# Reading Side-Chain Swaps in a Minibinder

The target is an exported protein from Burkholderiaceae.

Target sequence: MKTCFRAVVVSCAMATIAMPALAGGDMPGMNAGGATMSASNATLTDAEVKAIDAGRRLVTLKHGALDNIGMPPMTMAFKAGDAAMIPPLHVGDKVRVRVENVNGTLTIVKLVKRP

Starting minibinder: SEREARREERRLIDEIVAELERRGVRSIAAGGYSPREILEAIAASRHEAARWILREMLRYAREGRIDALRRLYRRFADANYGSEEAFLRAHLAQ

Computed backbone of the complex, before any changes:
Amino acid sequence: MKTCFRAVVVSCAMATIAMPALAGGDMPGMNAGGATMSASNATLTDAEVKAIDAGRRLVTLKHGALDNIGMPPMTMAFKAGDAAMIPPLHVGDKVRVRVENVNGTLTIVKLVKRP
Amino acid sequence: SEREARREERRLIDEIVAELERRGVRSIAAGGYSPREILEAIAASRHEAARWILREMLRYAREGRIDALRRLYRRFADANYGSEEAFLRAHLAQ
């Protein structure tokens, strides 16, 4: 029996409460959000904010490789998937992002600031 | 190698132009420049991402998603030159 198991960190103990199943009964309505939750487990990429155009909801990022879409490290403008991502950002901020190609528009679907 | 990258870029440009011509697309940028002129300017930037940009543009052209093709070009120009006008001035104005 050979189980070279990377028993990684169970510090996900916190995740016990975050289990979506607690809702048991589902939100009546728009459970479409479940698919977006799956996407939030995707790899994030380090980037630096180089410019912000709030009116067009664009953020220019100098980013590392975006492997999910095959994009090499570069500087590029992306649409913010949620307008709420914009107000906390400042030029020079270090962030981690996930970018998706949403119907031909490169879109930031997840963004968190780095320490 | 550089030589391989330039050959790929030329091939991509030829294919994009052919697809745009088949679809009747006369322009992808401001200023009256032809699609070929714009695509060659992207390659001439020697930006490492130029091949990625051209590959995506070819995909969009084949899918008929010309608006997506234009957006990608515009975002590349904005990010790396500050504006489309600056990109055009750097590569296509005398």
């Amino acid at each position: 029996m050979k189980t070279c198991f990377r028993a990684v960190v169970v510090s996900c103990a916190m995740a016990t409460i975050a289990m979506p199943a607690l809702a048991g009964g589902d939100m009546p309505g728009m459970n479409a959000g479940g698919a977006t939750m799956s996407a939030s487990n995707a790899t994030l990429t380090d980037a630096e904010v180089k410019a912000i155009d709030a009116g067009r909801r664009l953020v220019t990022l100098k980013h590392g490789a975006l492997d999910n879409i095959g994009m090499p490290p570069m500087t590029m403008a992306f649409k913010a998937g949620d307008a709420a991502m914009i107000p906390p950002l400042h030029v020079g901020d270090k962030v981690r992002v996930r970018v998706e190609n949403v119907n031909g528009t490169l879109t930031i679907v997840k963004l968190v600031k780095r320490p | 190698s550089e030589r391989e990258a330039r050959r790929e870029e030329r091939r991509l440009i030829d294919e994009i132009v052919a697809e745009l011509e088949r679809r009747g697309v006369r322009s992808i940028a401001a200023g009256g420049y032809s699609p070929r002129e714009i695509l060659e300017a992207i390659a001439a930037s020697r930006h490492e991402a130029a091949r990625w940009i051209l590959r995506e543009m070819l995909r969009y052209a084949r899918e008929g998603r010309i608006d997506a093709l234009r957006r990608l070009y515009r975002r590349f120009a904005d990010a790396n030159y500050g504006s489309e006008e600056a990109f055009l001035r750097a590569h296509l104005a005398q």

Every structure and outcome here is a computed prediction, and no binding has been measured.

## 1. D78E

Asp78, in the binder's helix 4, forms a salt bridge with target Arg56. What happens when D78E lengthens it by one carbon?

Prediction: The candidate ranks far higher than the start and becomes the reference, the design that receives further swaps. Glu78 only grazes Arg56, while binder Ala68 gains contact with target Asn103 and binder Arg75 hydrogen-bonds to target Thr105. The benefit may be indirect, since the glutamate's own contacts do not explain it.

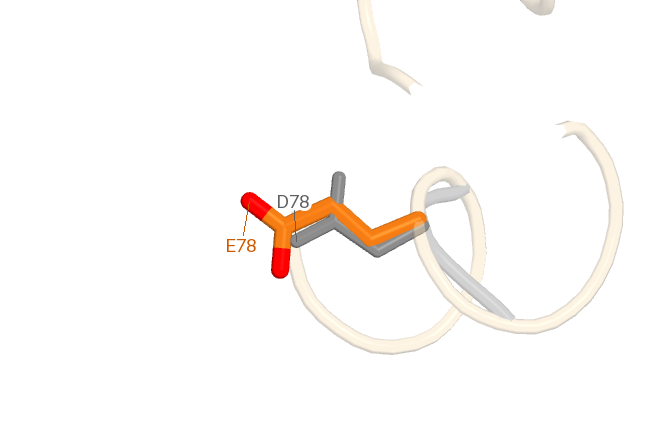
D78E, with the old binder laid onto the new pose, the old side chain gray and the new orange; target residues, blue in the close-ups, are too distant to appear here. Here and below, any dashes link polar atoms that lie close in one sampled model; the description keeps to bonds found in a majority of the models.

## 2. L72Y

Leu72, also in helix 4, rests against target Gly104. How does the larger ring of L72Y fare?

Prediction: It ranks far lower than the reference. Tyr72 reaches target Asn101 and Leu106 as well as Gly104, but the binder moves, and its Tyr60, Ala68 and Arg71 lose contacts with the target's Asn103–Gly104 loop. The ring probably crowds a close fit.

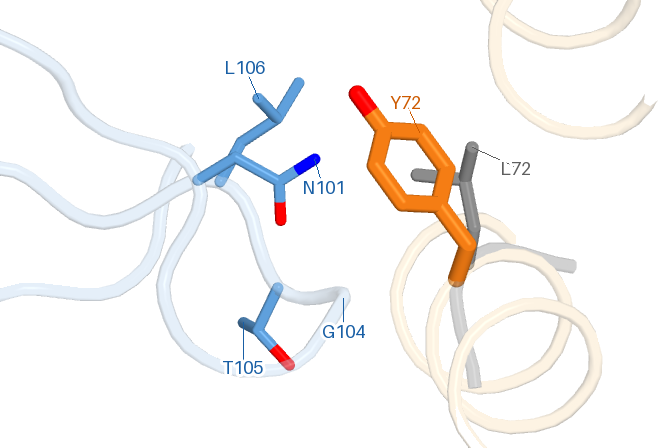
L72Y beside target Asn101, Gly104, Thr105 and Leu106.

## 3. A49V and W52E

In binder helix 3, Ala49 touches target Met76, while Trp52 lies against target Ile69, Met71 and Leu106 and hydrogen-bonds to the Ile69 backbone. What do A49V and W52E do together?

Prediction: The pair ranks far lower, and the binder cannot be placed reliably. Putting a charge among hydrophobic residues is a plausible cause, though the valine may contribute.

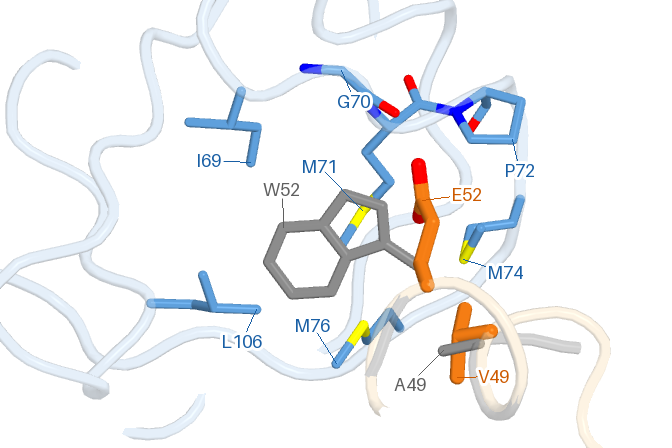
A49V and W52E overlaid on the reference pose, near target Ile69, Met71, Met74, Met76 and Leu106.

## 4. L72K

Binder Leu72 offers target Gly104 a nonpolar surface. What if L72K puts a long, charged side chain there?

Prediction: This candidate ranks far lower, with no dependable bound arrangement. Lysine and tyrosine are both longer and more polar than leucine, suggesting that the site suits a compact hydrophobic residue.

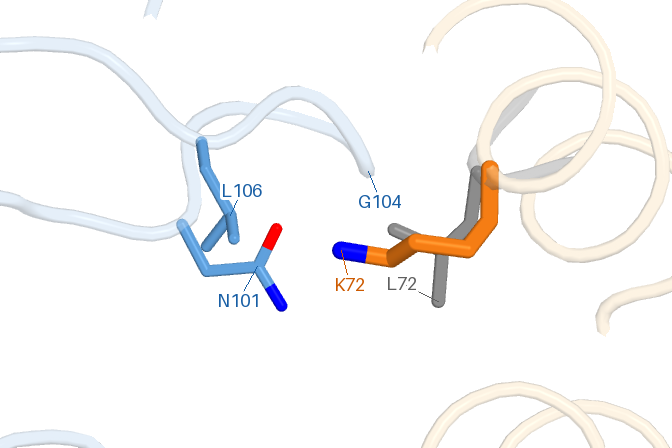
L72K with target Asn101, Gly104 and Leu106.

## 5. W52F and Y60L

Binder Trp52 covers target Ile69, Met71 and Leu106. Further along helix 3, Tyr60 hydrogen-bonds to target Asn101 and the Gly104 backbone. How do the smaller side chains of W52F and Y60L compare?

Prediction: They rank far lower. Phe52 keeps only Met71, and Leu60 has no lasting partner. Binder Ala79 gains target Ala77, but binder Ala49, Ala68 and Arg71 lose contacts. Each swap removes surface and a hydrogen-bond donor, so either could be responsible.

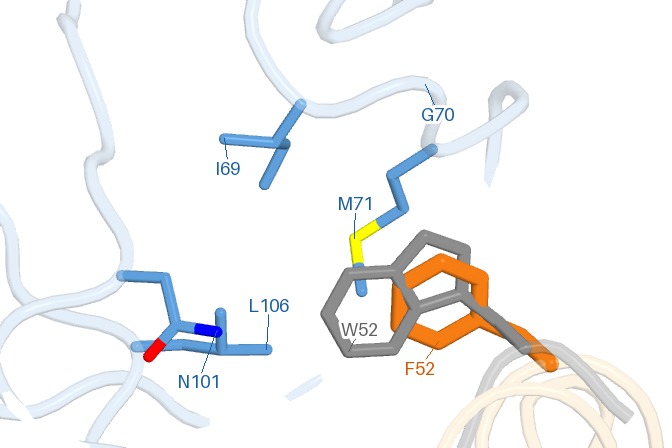
W52F with target Ile69, Gly70, Met71, Asn101 and Leu106.

## 6. R71H

Arg71, in binder helix 4, hydrogen-bonds to the backbone of target Asn103 and leans on Gly104. Can the histidine of R71H stand in?

Prediction: The swap ranks far lower and leaves the binder's placement uncertain. Histidine may be too short to reproduce arginine's hold on the loop.

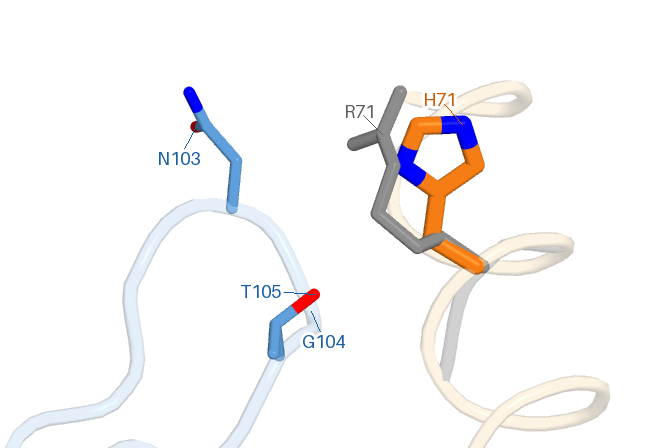
R71H overlaid on the reference pose, beside target Asn103, Gly104 and Thr105.

## 7. W52M

Binder Trp52 combines hydrophobic packing with a hydrogen bond to the target's Ile69 backbone. What follows when W52M supplies a flexible hydrophobic chain?

Prediction: The candidate ranks far lower, and no convincing complex emerges. This swap isolates position 52, where hydrophobicity alone seems insufficient. The broad, rigid indole and its NH probably matter.

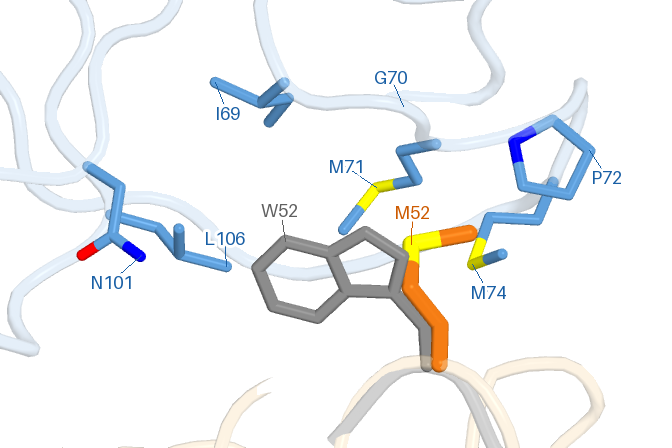
W52M overlaid on the reference pose, with target residues including Ile69, Met71 and Leu106.

## 8. I53F

Ile53, in binder helix 3, just brushes target Met76. What does the aromatic ring of I53F change?

Prediction: It ranks higher and is carried forward with D78E. Phe53 settles against target Met76 and Leu106, probably filling hydrophobic space that isoleucine leaves open. As the pose adjusts, binder His47 takes over from Ala49 against Met76. Binder Arg75 leaves target Thr105 for Lys79 and a hydrogen bond to the Leu106 backbone.

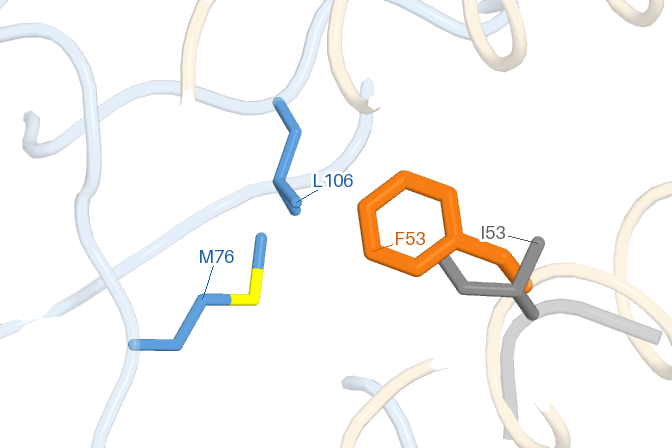
I53F with target Met76 and Leu106.

## 9. R65T and R71S

Arg65, in a binder loop, hydrogen-bonds to target Asn103. Binder Arg71 bonds to that residue's backbone and touches target Gly104. How do the short polar residues of R65T and R71S perform?

Prediction: Together they rank far lower. Thr65 makes no consistent contact, Ser71 retains only Gly104, and the binder shifts. Given the R71H result, the lost backbone bond at position 71 is the likelier cause, although this pair cannot establish that.

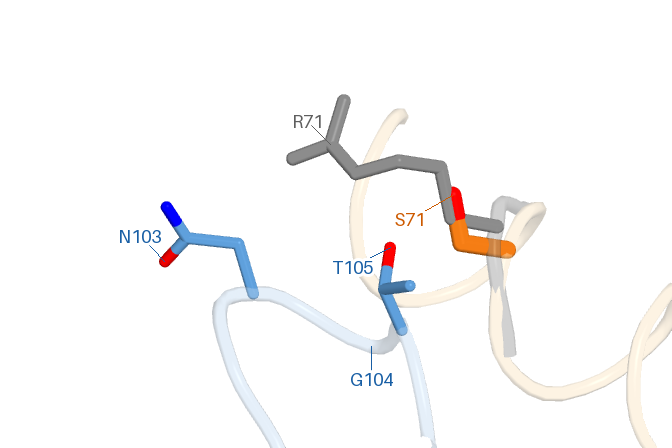
R71S beside target Asn103, Gly104 and Thr105.

## 10. A49S and R65D

Binder Ala49 now sits against target Met74, and binder Arg65 bonds to target Asn103. What comes of adding a hydroxyl with A49S and reversing a charge with R65D?

Prediction: The ranking is about the same, so the reference stays. Ser49 skims target Met74 and Met76, while Asp65 has no regular partner. Arginine's hydrogen bond at position 65 appears dispensable.

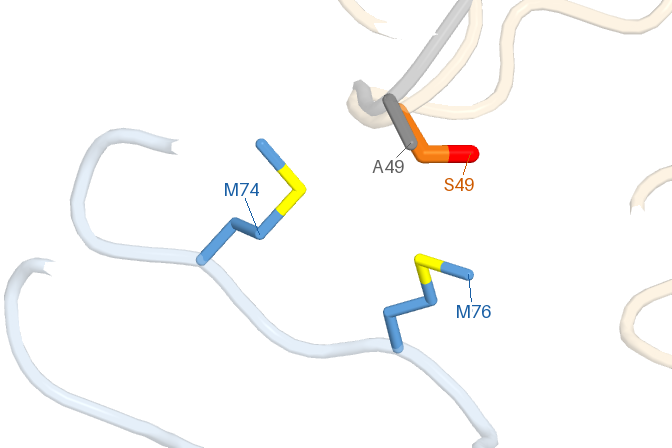
A49S with target Met74 and Met76.

## 11. E78D and A79M

In binder helix 4, Glu78 now grazes target Leu58, and Ala79 touches target Ala77. What if E78D shortens the first while A79M extends the second?

Prediction: This candidate ranks roughly level and is not kept. Asp78 still grazes Leu58, and Met79 meets target Leu58, Met76 and Phe78 in an altered pose. Methionine may offset a cost of restoring aspartate, or the acid's length may no longer matter.

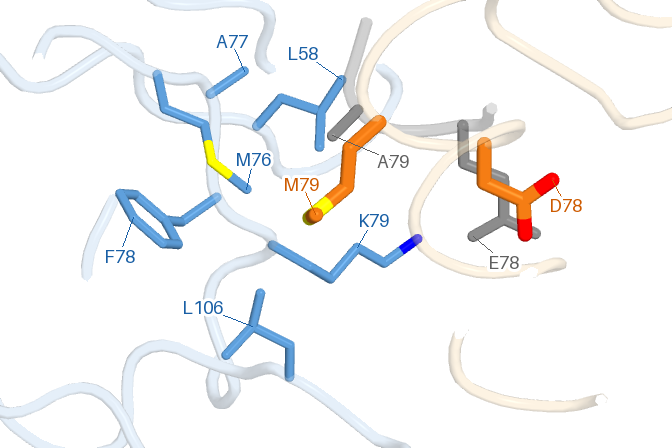
E78D and A79M near target Leu58, Met76, Ala77 and Phe78.

## 12. A68Q

Ala68, in binder helix 4, lies against target Asn103. How does A68Q, which offers an amide to an amide, fare?

Prediction: It ranks lower. Gln68 touches Asn103 without adding a hydrogen bond. The binder moves, and its Arg75 switches from the backbone of target Leu106 to that of Thr105. The extra bulk may disturb how the helix sits.

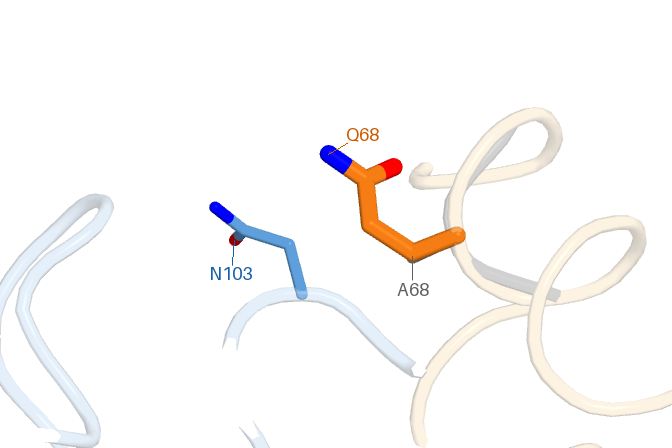
A68Q beside target Asn103, with the old binder laid onto the new pose.

## 13. E48P and R75W

Glu48, in a binder loop, touches target Met74 and hydrogen-bonds to the target's Thr75 backbone. Arg75, in helix 4, bonds to the target's Leu106 backbone but lies near its similarly charged Lys79. What do E48P and R75W bring?

Prediction: The combination ranks far lower. Trp75 spreads across target Leu58, Phe78, Lys79, Thr105 and Leu106, while Pro48 keeps Met74 but loses the hydrogen bond. The binder also repositions. That missing bond, proline's rigidity or tryptophan's bulk could each outweigh the added packing.

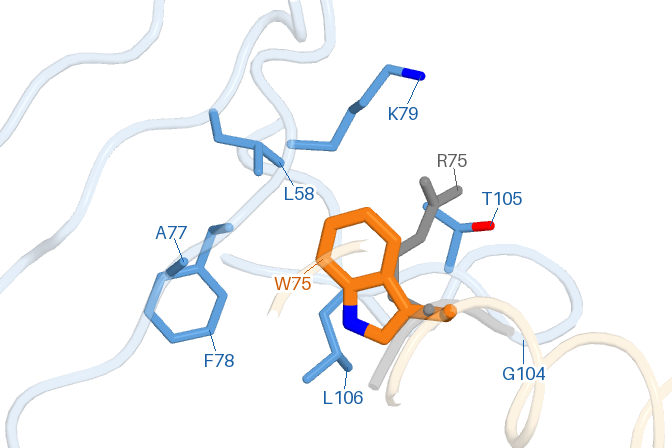
R75W among target Leu58, Phe78, Lys79, Thr105 and Leu106.

## 14. E48R

Binder Glu48 engages target Met74 and the Thr75 backbone. What does reversing its charge with E48R do?

Prediction: The result ranks far lower. Arg48 makes only glancing contact with target Pro73 and Met74, and binder His47 and Arg75 lose interactions as the pose changes. A likely reason is that arginine's side chain cannot accept a backbone hydrogen bond as glutamate's can.

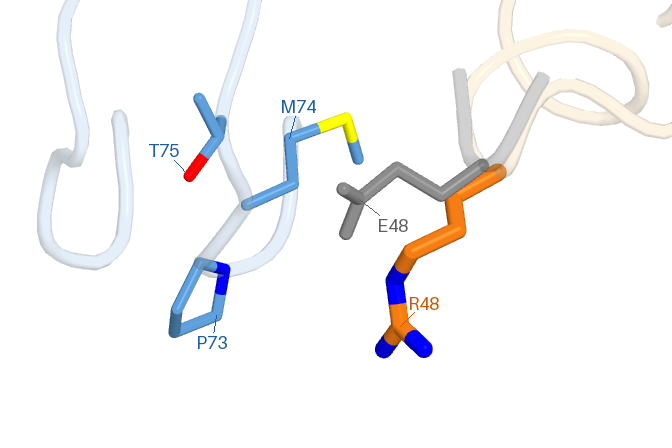
E48R with target Pro73, Met74 and Thr75.

## 15. R65Q and R75F

Binder Arg65 bonds to target Asn103, while binder Arg75 lies against target Lys79 and Leu106, bonding to the latter's backbone. What happens when R65Q and R75F remove both charges?

Prediction: The candidate ranks higher, and both swaps join the reference. Phe75 nestles among target Met76, Phe78, Thr105 and Leu106, whereas Gln65 has no persistent contact. The binder shifts, giving up some packing at His47, Tyr60 and Ala68. Hydrophobic burial and relief of repulsion from target Lys79 plausibly explain the gain, though neither swap is tested alone.

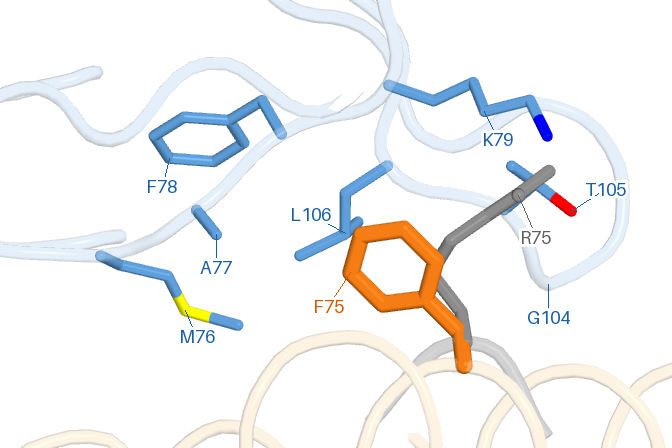
R75F among target Met76, Phe78, Lys79, Thr105 and Leu106.

## 16. A68S

Binder Ala68 now only skims target Asn103 and Gly104. Does the small hydroxyl of A68S make a difference?

Prediction: The rank hardly moves, and alanine stays. Ser68 rests on Asn103, and binder Tyr60 regains its packing against Gly104. Considered alongside A68Q, this suggests that size matters more than polarity here.

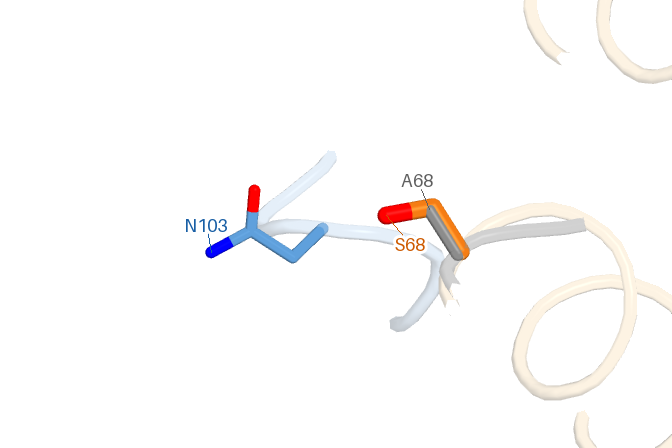
A68S beside target Asn103.

## 17. E48Q and Y60M

Binder Glu48 hydrogen-bonds to the target's Thr75 backbone, and binder Tyr60 to target Asn101 and the Gly104 backbone. Where do E48Q and Y60M leave the design?

Prediction: It ranks about even with the reference, which is retained. Gln48 preserves the backbone bond and the contact with target Met74, suggesting that this position needs an acceptor more than a charge. Met60 loses tyrosine's hydrogen bonds, and binder Phe75 loses target Phe78. New contacts from binder His47, Ala68 and Leu72 may compensate.

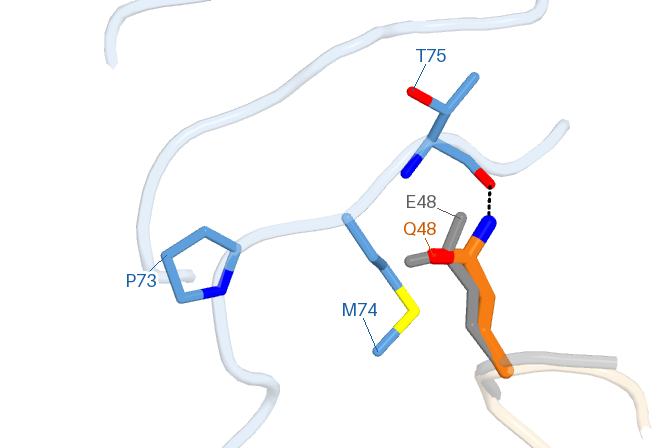
E48Q with target Pro73, Met74 and Thr75.

## 18. S83Q

Ser83, in a binder loop, has faint contact with target Arg56. What does the longer reach of S83Q do?

Prediction: The ranking is essentially unchanged, and the swap is not kept. Gln83 finds no stable partner, so this position probably lies outside the working interface.

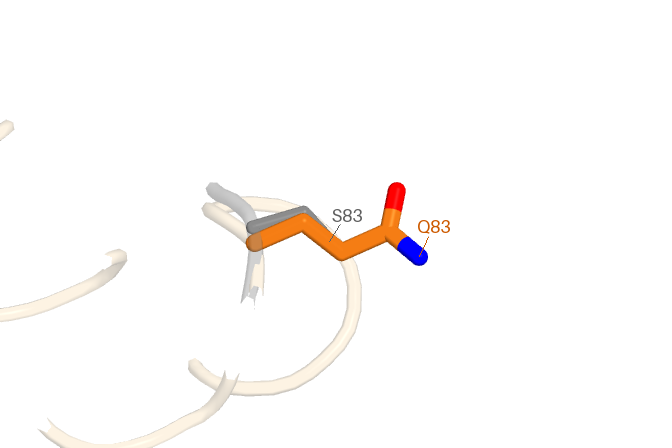
S83Q, with no target residue near enough to draw.

## 19. E48W and F75K

Binder Glu48 bonds to the target's Thr75 backbone, and binder Phe75 sits among target Met76, Phe78, Thr105 and Leu106. How does the design respond to E48W and F75K?

Prediction: It ranks far lower, without a trustworthy docked structure. Tryptophan removes the acceptor at position 48, and lysine returns a positive charge to a largely hydrophobic patch near target Lys79. Either could account for the drop.

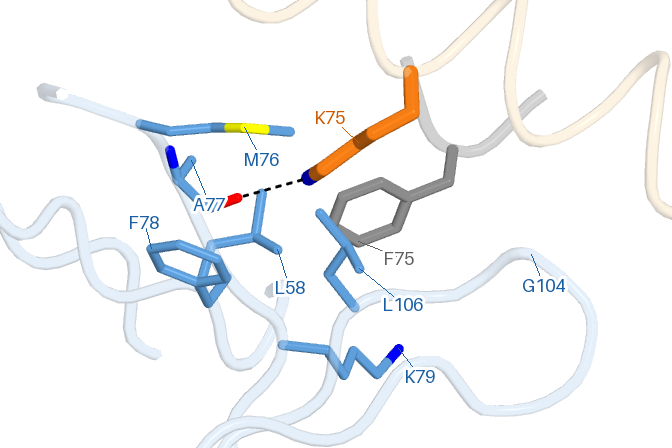
F75K near target Met76, Phe78, Lys79 and Leu106.

## The resulting design

Candidate 15 is the best overall. It carries I53F, R65Q, R75F and D78E, ranks far higher than the start, and has a confidently predicted interface.

Final sequence: SEREARREERRLIDEIVAELERRGVRSIAAGGYSPREILEAIAASRHEAARWFLREMLRYAREGQIDALRRLYRFFAEANYGSEEAFLRAHLAQ

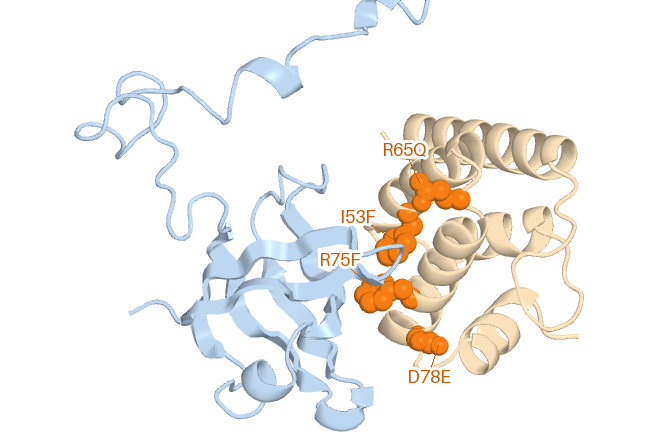
The whole final complex, with the target pale blue, the binder pale orange and the side chains that differ from the start as orange spheres.

## What this target wants

The predictions favor aromatic side chains over the target's hydrophobic surface. Binder Trp52 covers target Ile69 and Met71, binder Phe53 and Phe75 meet target Met76, and all converge on target Leu106.

Around that core, they favor hydrogen bonds to the target's backbone: an acceptor such as glutamate or glutamine at binder position 48 for target Thr75, and a long arginine at 71 for target Asn103. Beside the target's Asn103–Gly104 loop, they prefer leucine at binder position 72 and a small residue at 68.

Binder positions 65 and 83 look permissive, and methionine is tolerated at 60 and 79, each in a paired swap. Glutamate at 78 is favored in the starting context, for reasons its contacts leave unclear.

The predictions argue against replacing binder Trp52, shortening Arg71, removing the acceptor at 48, or placing long polar residues at 68 or 72. A positive charge at 75 also looks less suitable than phenylalanine. Added contact alone is a poor guide, because a larger side chain can touch more of the target while its neighbors lose their hold.